# Fitting a helical minibinder to a biotin carboxyl carrier protein

The surface covered by this binder is a patch of short strands and loops on the biotin carboxyl carrier protein of acetyl-CoA carboxylase from Thermobifida fusca. Aromatic rings lie along the strands, while the loops supply prolines and charged side chains.

Target sequence: MPATRVITSPVSGHFYRRPKPDAPPFVEEGQRVEAGQTIGMVEAAKQFTEVKSVSSGTLAEFAVHDRQKLAEGDTIARIAEP

Starting sequence of the 93-residue minibinder: SKEEARRKIIRLLREMARRNPEIAEEIEALAEALEAVPESELTIETLILILEEAFDVLYDAMAETDDEEKNREYFRYMYYIVKMLEELRRLLQ

Computed backbone of the complex, before any changes:
Amino acid sequence: MPATRVITSPVSGHFYRRPKPDAPPFVEEGQRVEAGQTIGMVEAAKQFTEVKSVSSGTLAEFAVHDRQKLAEGDTIARIAEP
Amino acid sequence: SKEEARRKIIRLLREMARRNPEIAEEIEALAEALEAVPESELTIETLILILEEAFDVLYDAMAETDDEEKNREYFRYMYYIVKMLEELRRLLQ
């Protein structure tokens, strides 16, 4: 059976869907992603860290909005594995 | 150079204050403080401290506003500040 993988934030900070302010998002809901592919960023301690998918599959949903405040462990996205 | 970095930071801070009246007093104070530092006393650490303070002002403003355009504007300045911090921190290593 296909499984859903959850991507969680490793730190508290703010989540960003884009690599920079005027760029398109890294990925959209419904798009295919590969393991290790960047799907967003978290700003913490005045540094940006990439958020990467742990698995290959379809990005089923983002559980957080662009520029949303995150706590450590918050769900960022769900990946539907084939 | 440190003087080139100082001028760039002051220009950014003053543009930010001009475009965002709600944070202008705090941001202009940082620009004035940085401008007042004698050249012989200007350090990379001082540049970092000013940028970190500016970031904190933007962070708080972004957390408090429900205006999407203002939120995006604050993120734009926070992004550029982080990129400058990355460069300056590299110079200290």

The binder meets the target with helices 3 and 4. Each round makes one or more replacements in the binder and compares the result with the parent sequence, the best design so far. All structures and outcomes are in silico predictions based on a model's assessment of the interface, not measurements.

## Round 1: R89K

R89, near the end of binder helix 4, only grazes the target's A45, K46 and Q47. Lysine here ranks worse, and the starting design remains the parent sequence. The variant has no reliable docking position. Lysine keeps the charge but has less reach and fewer hydrogen-bond donors, which may matter, although such faint contacts explain little.

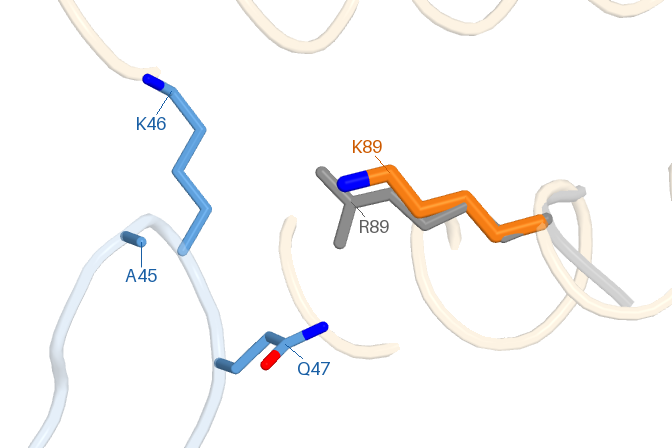
R89K beside target A45, K46 and Q47, with the old side chain gray, the new one orange and target residues blue. The close-ups each come from a single predicted structure, whose polar contacts are dashed; the text goes by what most predictions agree on, which may be fewer bonds.

## Round 2: M62Y and F75M

On helix 3, M62 rests against target H14. On helix 4, F75 lies against target Y16, P21, F48 and R67. The pair is disfavored by the calculation and dropped. No convincing complex emerges. Losing a ring with such broad contact could be costly in this setting, but the two effects cannot be separated.

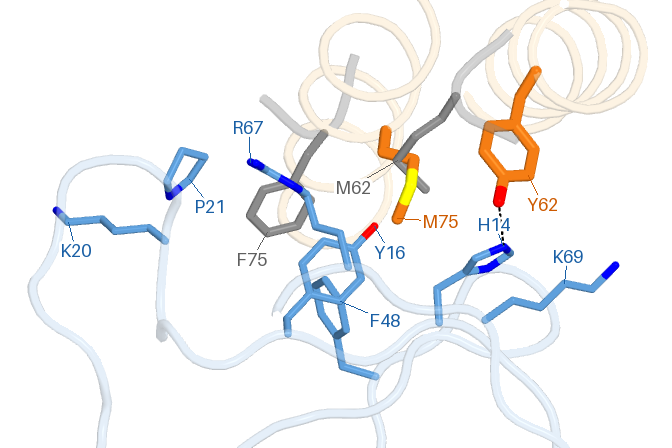
M62Y and F75M with target residues including H14, Y16, P21, F48 and R67.

## Round 3: Y59L, M62Y, M78E and V82I

Binder Y59 and M62 both touch target H14. On helix 4, M78 brushes target Y16, and V82 sits against target K46 and F48. Predicted binding is far stronger, so all four replacements enter the parent sequence.

The binder's new E78 hydrogen-bonds to target Y16 and forms a salt bridge with R67, while Y62 hydrogen-bonds to target H65 and leans on H65 and R67. L59 and I82 keep their predecessors' partners. Binder E68 loses its salt bridge to target R67, and binder R72 trades a like-charge neighbor, R67, for another, R18. A carboxylate serving both a hydroxyl and an arginine is an attractive explanation, though the credit belongs to the set.

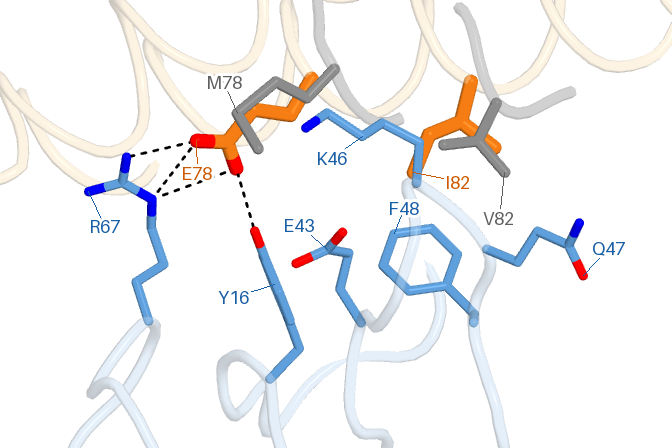
M78E and V82I with target residues including Y16, K46, F48 and R67.

## Round 4: A63D

A63 on helix 3 has no lasting contact with the target. Aspartate is predicted to be beneficial and is kept. It only skims target H65 and R67, but binder Y62 exchanges its packing on R67 for a backbone hydrogen bond, and binder N71 now packs against that arginine. Extra negative charge near a basic patch may be what helps.

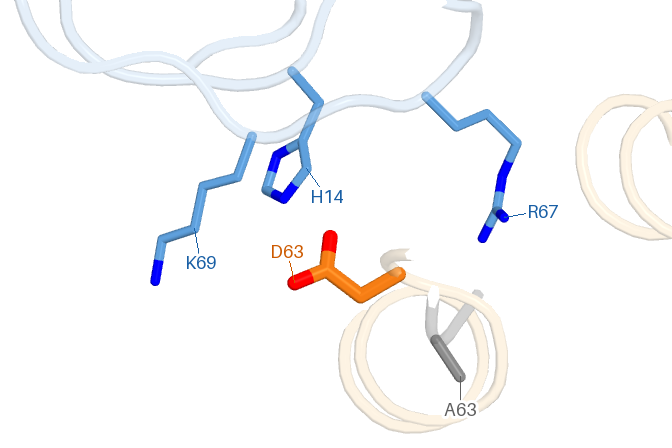
A63D near target H14, R67 and K69.

## Round 5: E52W, N71D, Y74W and I82L

Binder E52 lightly touches target K46, and I82 contacts K46 and F48. N71 and Y74 lie against target R67, with N71 also hydrogen-bonding to it. This combination ranks far worse and is discarded.

W52 now covers K46, while W74 and L82 retain the old partners. D71 gains a salt bridge to R67 but also approaches the target's negative D66. Binder L58 loses a backbone hydrogen bond to R67, and binder E68 a salt bridge to target R18. Charge repulsion and the bulky tryptophans are both plausible causes.

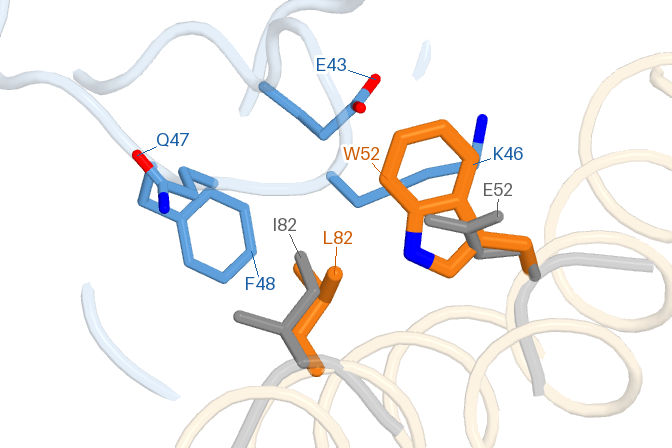
E52W and I82L with target E43, K46, Q47 and F48.

## Round 6: L59M and F75M

Binder L59 touches target H14, and F75 spreads across target Y16, R18, K20, P21 and F48. The two methionines are predicted to boost binding and join the parent sequence.

M59 reaches both H14 and R67, and M75 settles against Y16 and R67. Binder Y79 gains contact with Y16 and a hydrogen bond to the backbone of target R18, although some polar contacts elsewhere disappear. Removing the phenyl ring may give Y79 room. F75M was also part of the disfavored pair in round 2, so its value may depend on its neighbors.

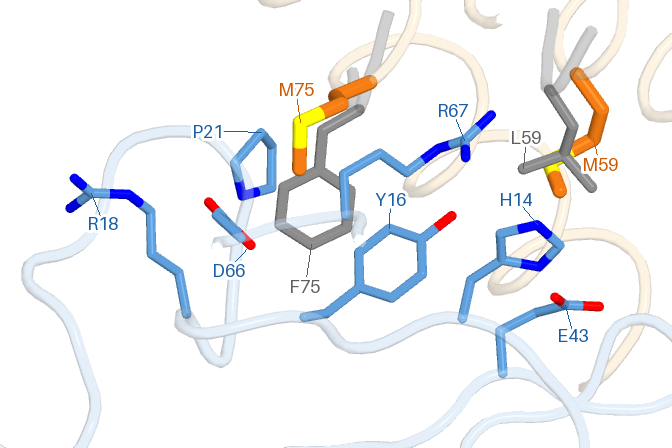
L59M and F75M with target residues including H14, Y16, R18 and R67.

## Round 7: E52R, F55Y, E78L and L85K

Binder E52, F55 and, faintly, L85 touch target K46, with F55 also reaching E43. Binder E78 links target Y16 and R67. The calculation strongly disfavors these replacements, and none is kept. The binder no longer docks with any certainty. Leucine cannot make the glutamate's polar bonds, and the two new positive charges could repel K46.

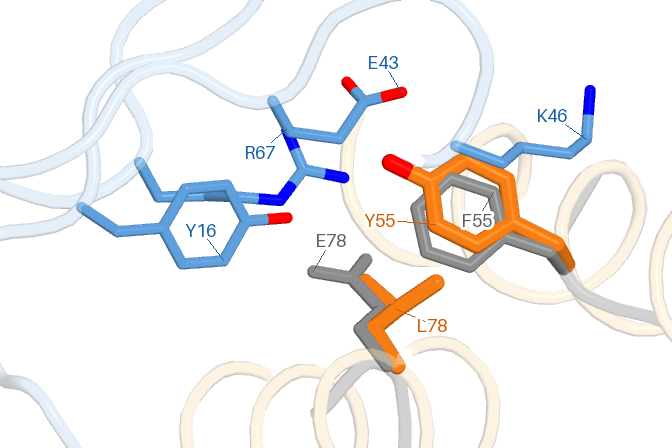
F55Y and E78L, overlaid on the earlier design's pose, with target Y16, E43, K46 and R67.

## Round 8: M16Q

M16, on binder helix 1, makes no steady contact with the target. The replacement is predicted to be neutral, and methionine stays. Glutamine makes no contact either, which fits the outcome.

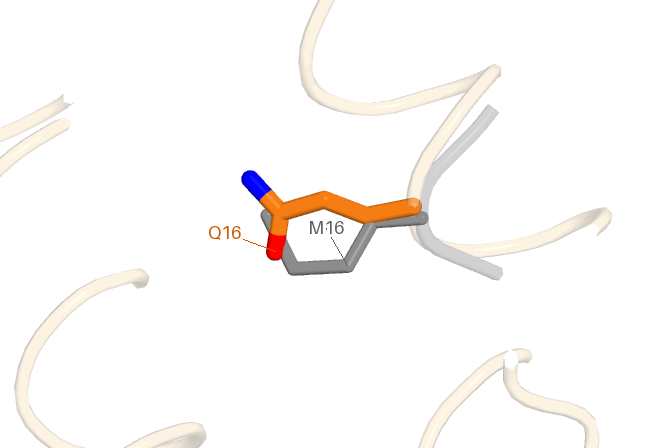
M16Q, with no target residue close enough to draw.

## Round 9: E39P, L47Q and K83D

These binder residues sit in a loop, helix 3 and helix 4 respectively, and none consistently touches the target. The trio ranks better and is carried forward. The new side chains also stay clear of the target, so contacts do not explain the gain. A stiffer loop or a shift in surface charge might contribute.

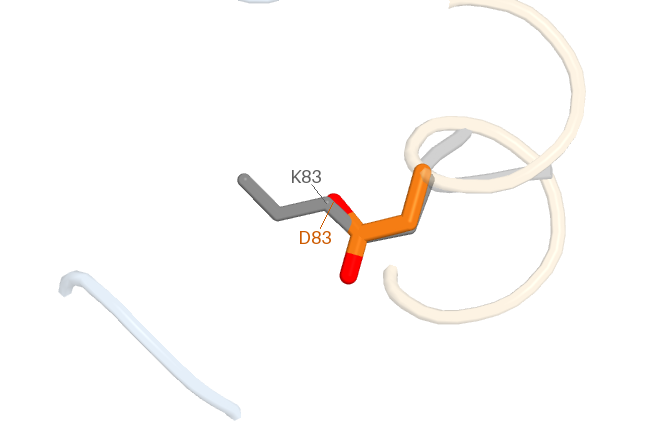
K83D, with no target residue in drawing range.

## Round 10: D56M

D56 on binder helix 3 forms a salt bridge with target K46. With methionine, predicted binding is weaker, so the aspartate remains. M56 still lies against the lysine but cannot pair with its charge. This single replacement suggests that the salt bridge is worth more than nonpolar contact here.

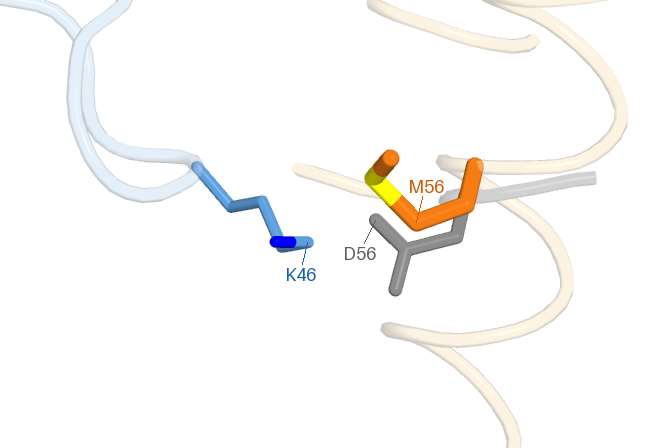
D56M beside target K46.

## Round 11: R19K and R72E

Neither R19 on binder helix 1 nor R72 on helix 4 holds a steady target contact in the parent sequence. The ranking hardly moves, and both arginines stay. The new residues find no partners either, which may be why even a charge reversal passes unnoticed.

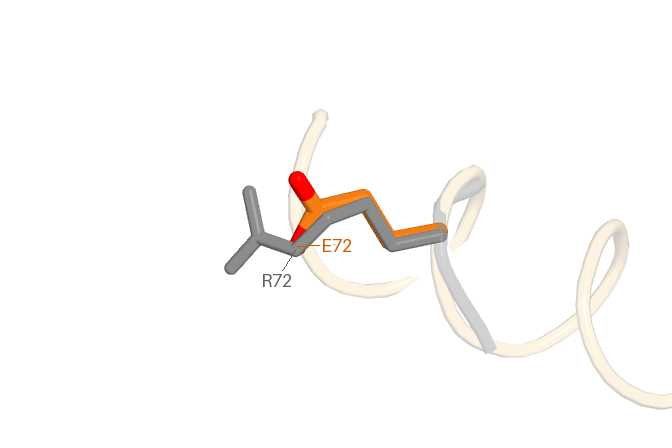
R72E, with no target residue near enough to show.

## Round 12: F55Q, M59Q, Y79F and Y80L

Binder F55 contacts target E43 and K46, M59 contacts H14 and R67, and Y80 rests on P21. Binder Y79 spans target Y16, R18, K20, P21 and F48 and hydrogen-bonds to the R18 backbone. Together the replacements are predicted to diminish binding sharply, and they are set aside.

No dependable pose is found. Phenylalanine lacks the tyrosine's hydroxyl, and the other replacements give up aromatic or nonpolar surface, so several losses may add up.

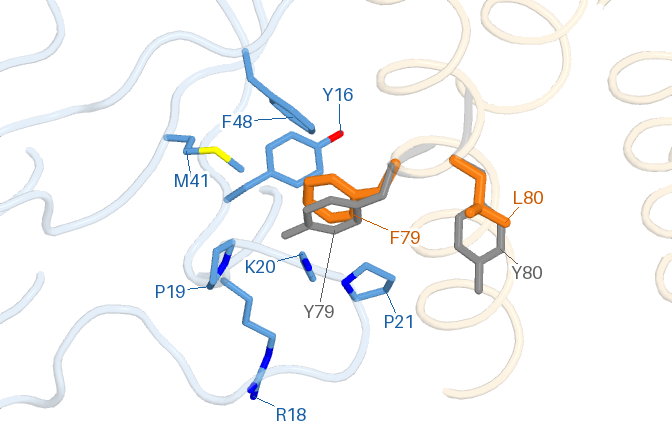
Y79F and Y80L, laid onto the earlier design's pose, with target residues including Y16, R18, P21 and F48.

## Round 13: E52A, F55Y, E78V and R89H

Binder E52 and F55 flank target K46, F55 also touches E43, and E78 bonds to target Y16 and R67. By now binder R89 hydrogen-bonds to the backbone of K46. The variant ranks far below the parent sequence, which stands, and its placement is uncertain. As in round 7, F55Y accompanies the loss of the E78 carboxylate, so neither can be blamed alone.

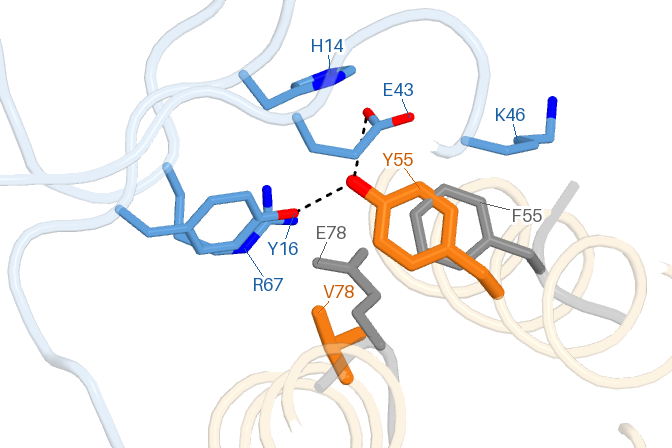
F55Y and E78V with target H14, Y16, E43, K46 and R67.

## Round 14: I82S and R89V

Binder I82 nestles against target E43, K46 and F48, while R89 bonds to the K46 backbone. The pair is predicted to be strongly deleterious and is not retained. The model cannot settle on a complex. Serine probably leaves a nonpolar gap, and valine has no side-chain donor to replace the arginine's.

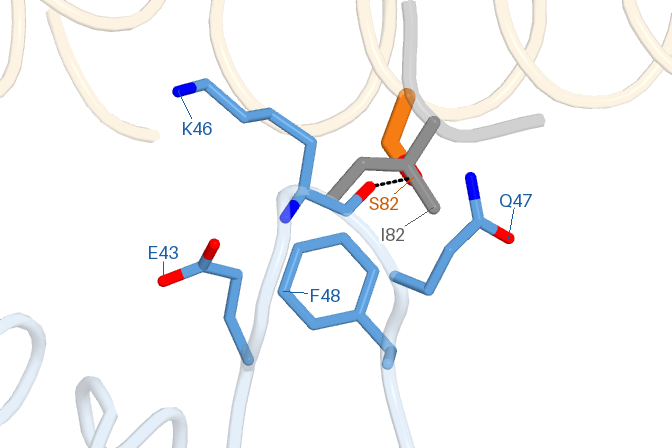
I82S with target E43, K46, Q47 and F48.

## Round 15: D56E, E78K, Y80M and E86Y

Binder D56 pairs with target K46, E78 with Y16 and R67, and Y80 lies on P21. Binder E86 just grazes target F48. Predicted binding is much weaker, leaving the parent sequence unchanged. Without a trustworthy pose the cause is open, but E78K is a natural suspect because it puts a positive charge where R67 had an acidic partner.

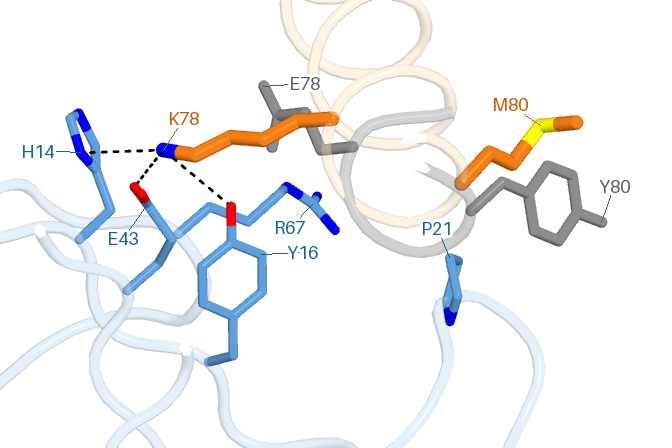
E78K and Y80M with target residues including Y16, P21 and R67.

## Round 16: E52D, D56E, R76K and E86M

Binder E52 touches target K46 and D56 forms a salt bridge with it. Binder R76 rests on target P21 and pairs with D22, while E86 brushes F48. The set is disfavored and left behind.

D52 and E56 preserve the interactions with K46, and binder M86 and I82 gain contact with target Q47. Binder R89 adds a hydrogen bond to the backbone of target A45. K76 keeps P21 but loses the D22 salt bridge, a loss that may outweigh those gains.

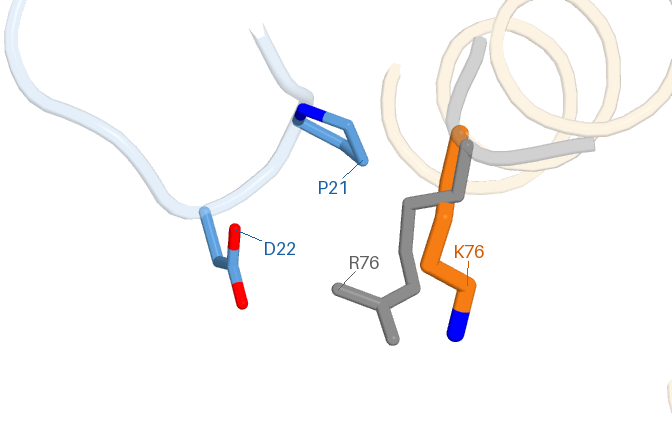
R76K beside target P21 and D22.

## Round 17: M59Q

Binder M59 lies against target H14 and R67. Glutamine, tested alone this time, ranks worse, and methionine is retained. Q59 hydrogen-bonds to target H14 and E43 but gives up the packing. The position seems to prefer nonpolar contact, perhaps because the new bonds do not repay the cost of shedding water. The drop is smaller than in round 12, suggesting that the other replacements there also mattered.

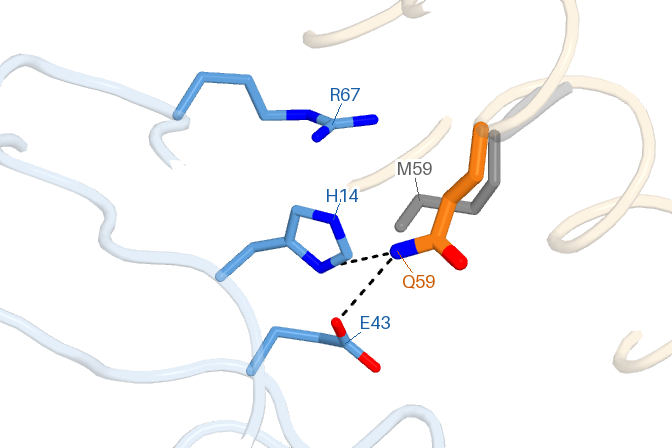
M59Q with target H14, E43 and R67.

## Round 18: T46A

T46 on binder helix 3 has no persistent target contact. The calculation is indifferent to the replacement, so threonine stays. Alanine likewise finds no partner on the target.

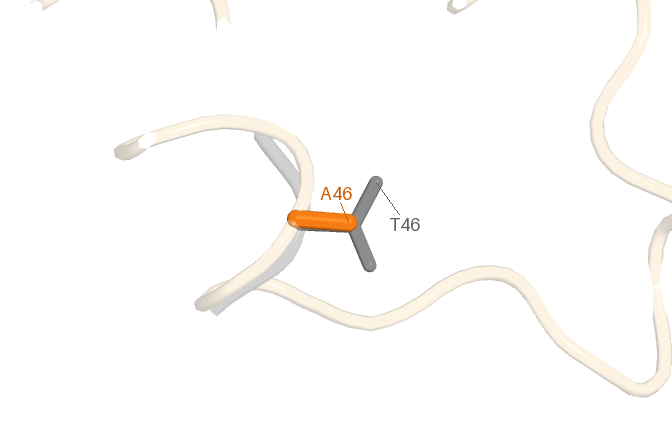
T46A, with no target residue close enough to appear.

## Round 19: A5H

A5 lies early in binder helix 1, without a stable contact to the target. Predicted binding is essentially unchanged, and histidine is not adopted. Despite its size, it too stays out of the interface.

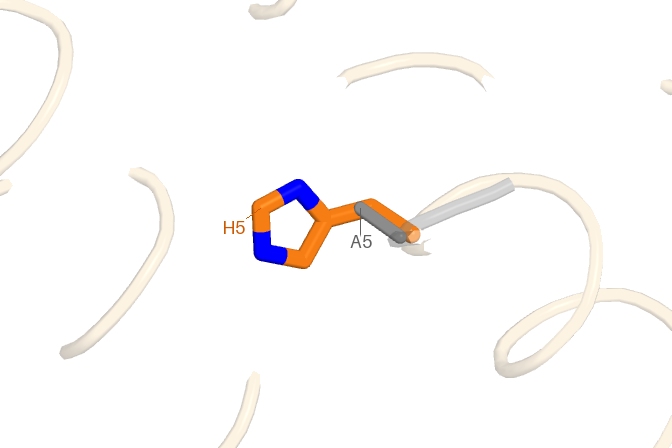
A5H, with no target residue within drawing distance.

## The final design

The best design is the parent sequence established in round 9. It ranks far better than the start, and its interface is predicted with confidence. It carries E39P, L47Q, Y59M, M62Y, A63D, F75M, M78E, V82I and K83D.

Final sequence: SKEEARRKIIRLLREMARRNPEIAEEIEALAEALEAVPPSELTIETQILILEEAFDVLMDAYDETDDEEKNREYMRYEYYIIDMLEELRRLLQ

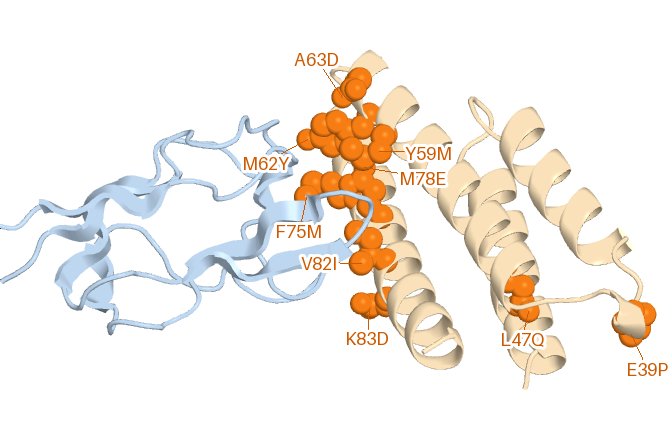
The final complex, with the target pale blue, the binder pale orange and side chains that differ from the start as orange spheres.

## What this target wants from a binder

The predictions favor acidic partners for the target's basic residues: binder D56 for K46, and binder E78 for R67 and the neighboring Y16. An aspartate at binder position 63, near R67, is also favored. The evidence for positions 56 and 63 comes from single replacements, whereas position 78 was only changed in company.

Around these charges, the favored design supplies close packing. Binder M59, Y62 and M75 surround target R67, with the methionines also reaching H14 and Y16. Binder F55 and I82 lie against target E43 and K46, and Y79 spans the surface from Y16 and F48 to the loop carrying P21, where Y80 also rests. Arginines suit the edges, with binder R76 pairing with target D22 and R89 bonding to the K46 backbone.

The calculations argue against methionine at binder position 56, glutamine at 59 and lysine at 89. Less directly, they discourage removing the acid at 78, shrinking the side chain at 82, or putting like charges next to target K46, D66 or R67. An added hydrogen bond or salt bridge does not guarantee stronger predicted binding if it costs good packing or brings repulsion with it.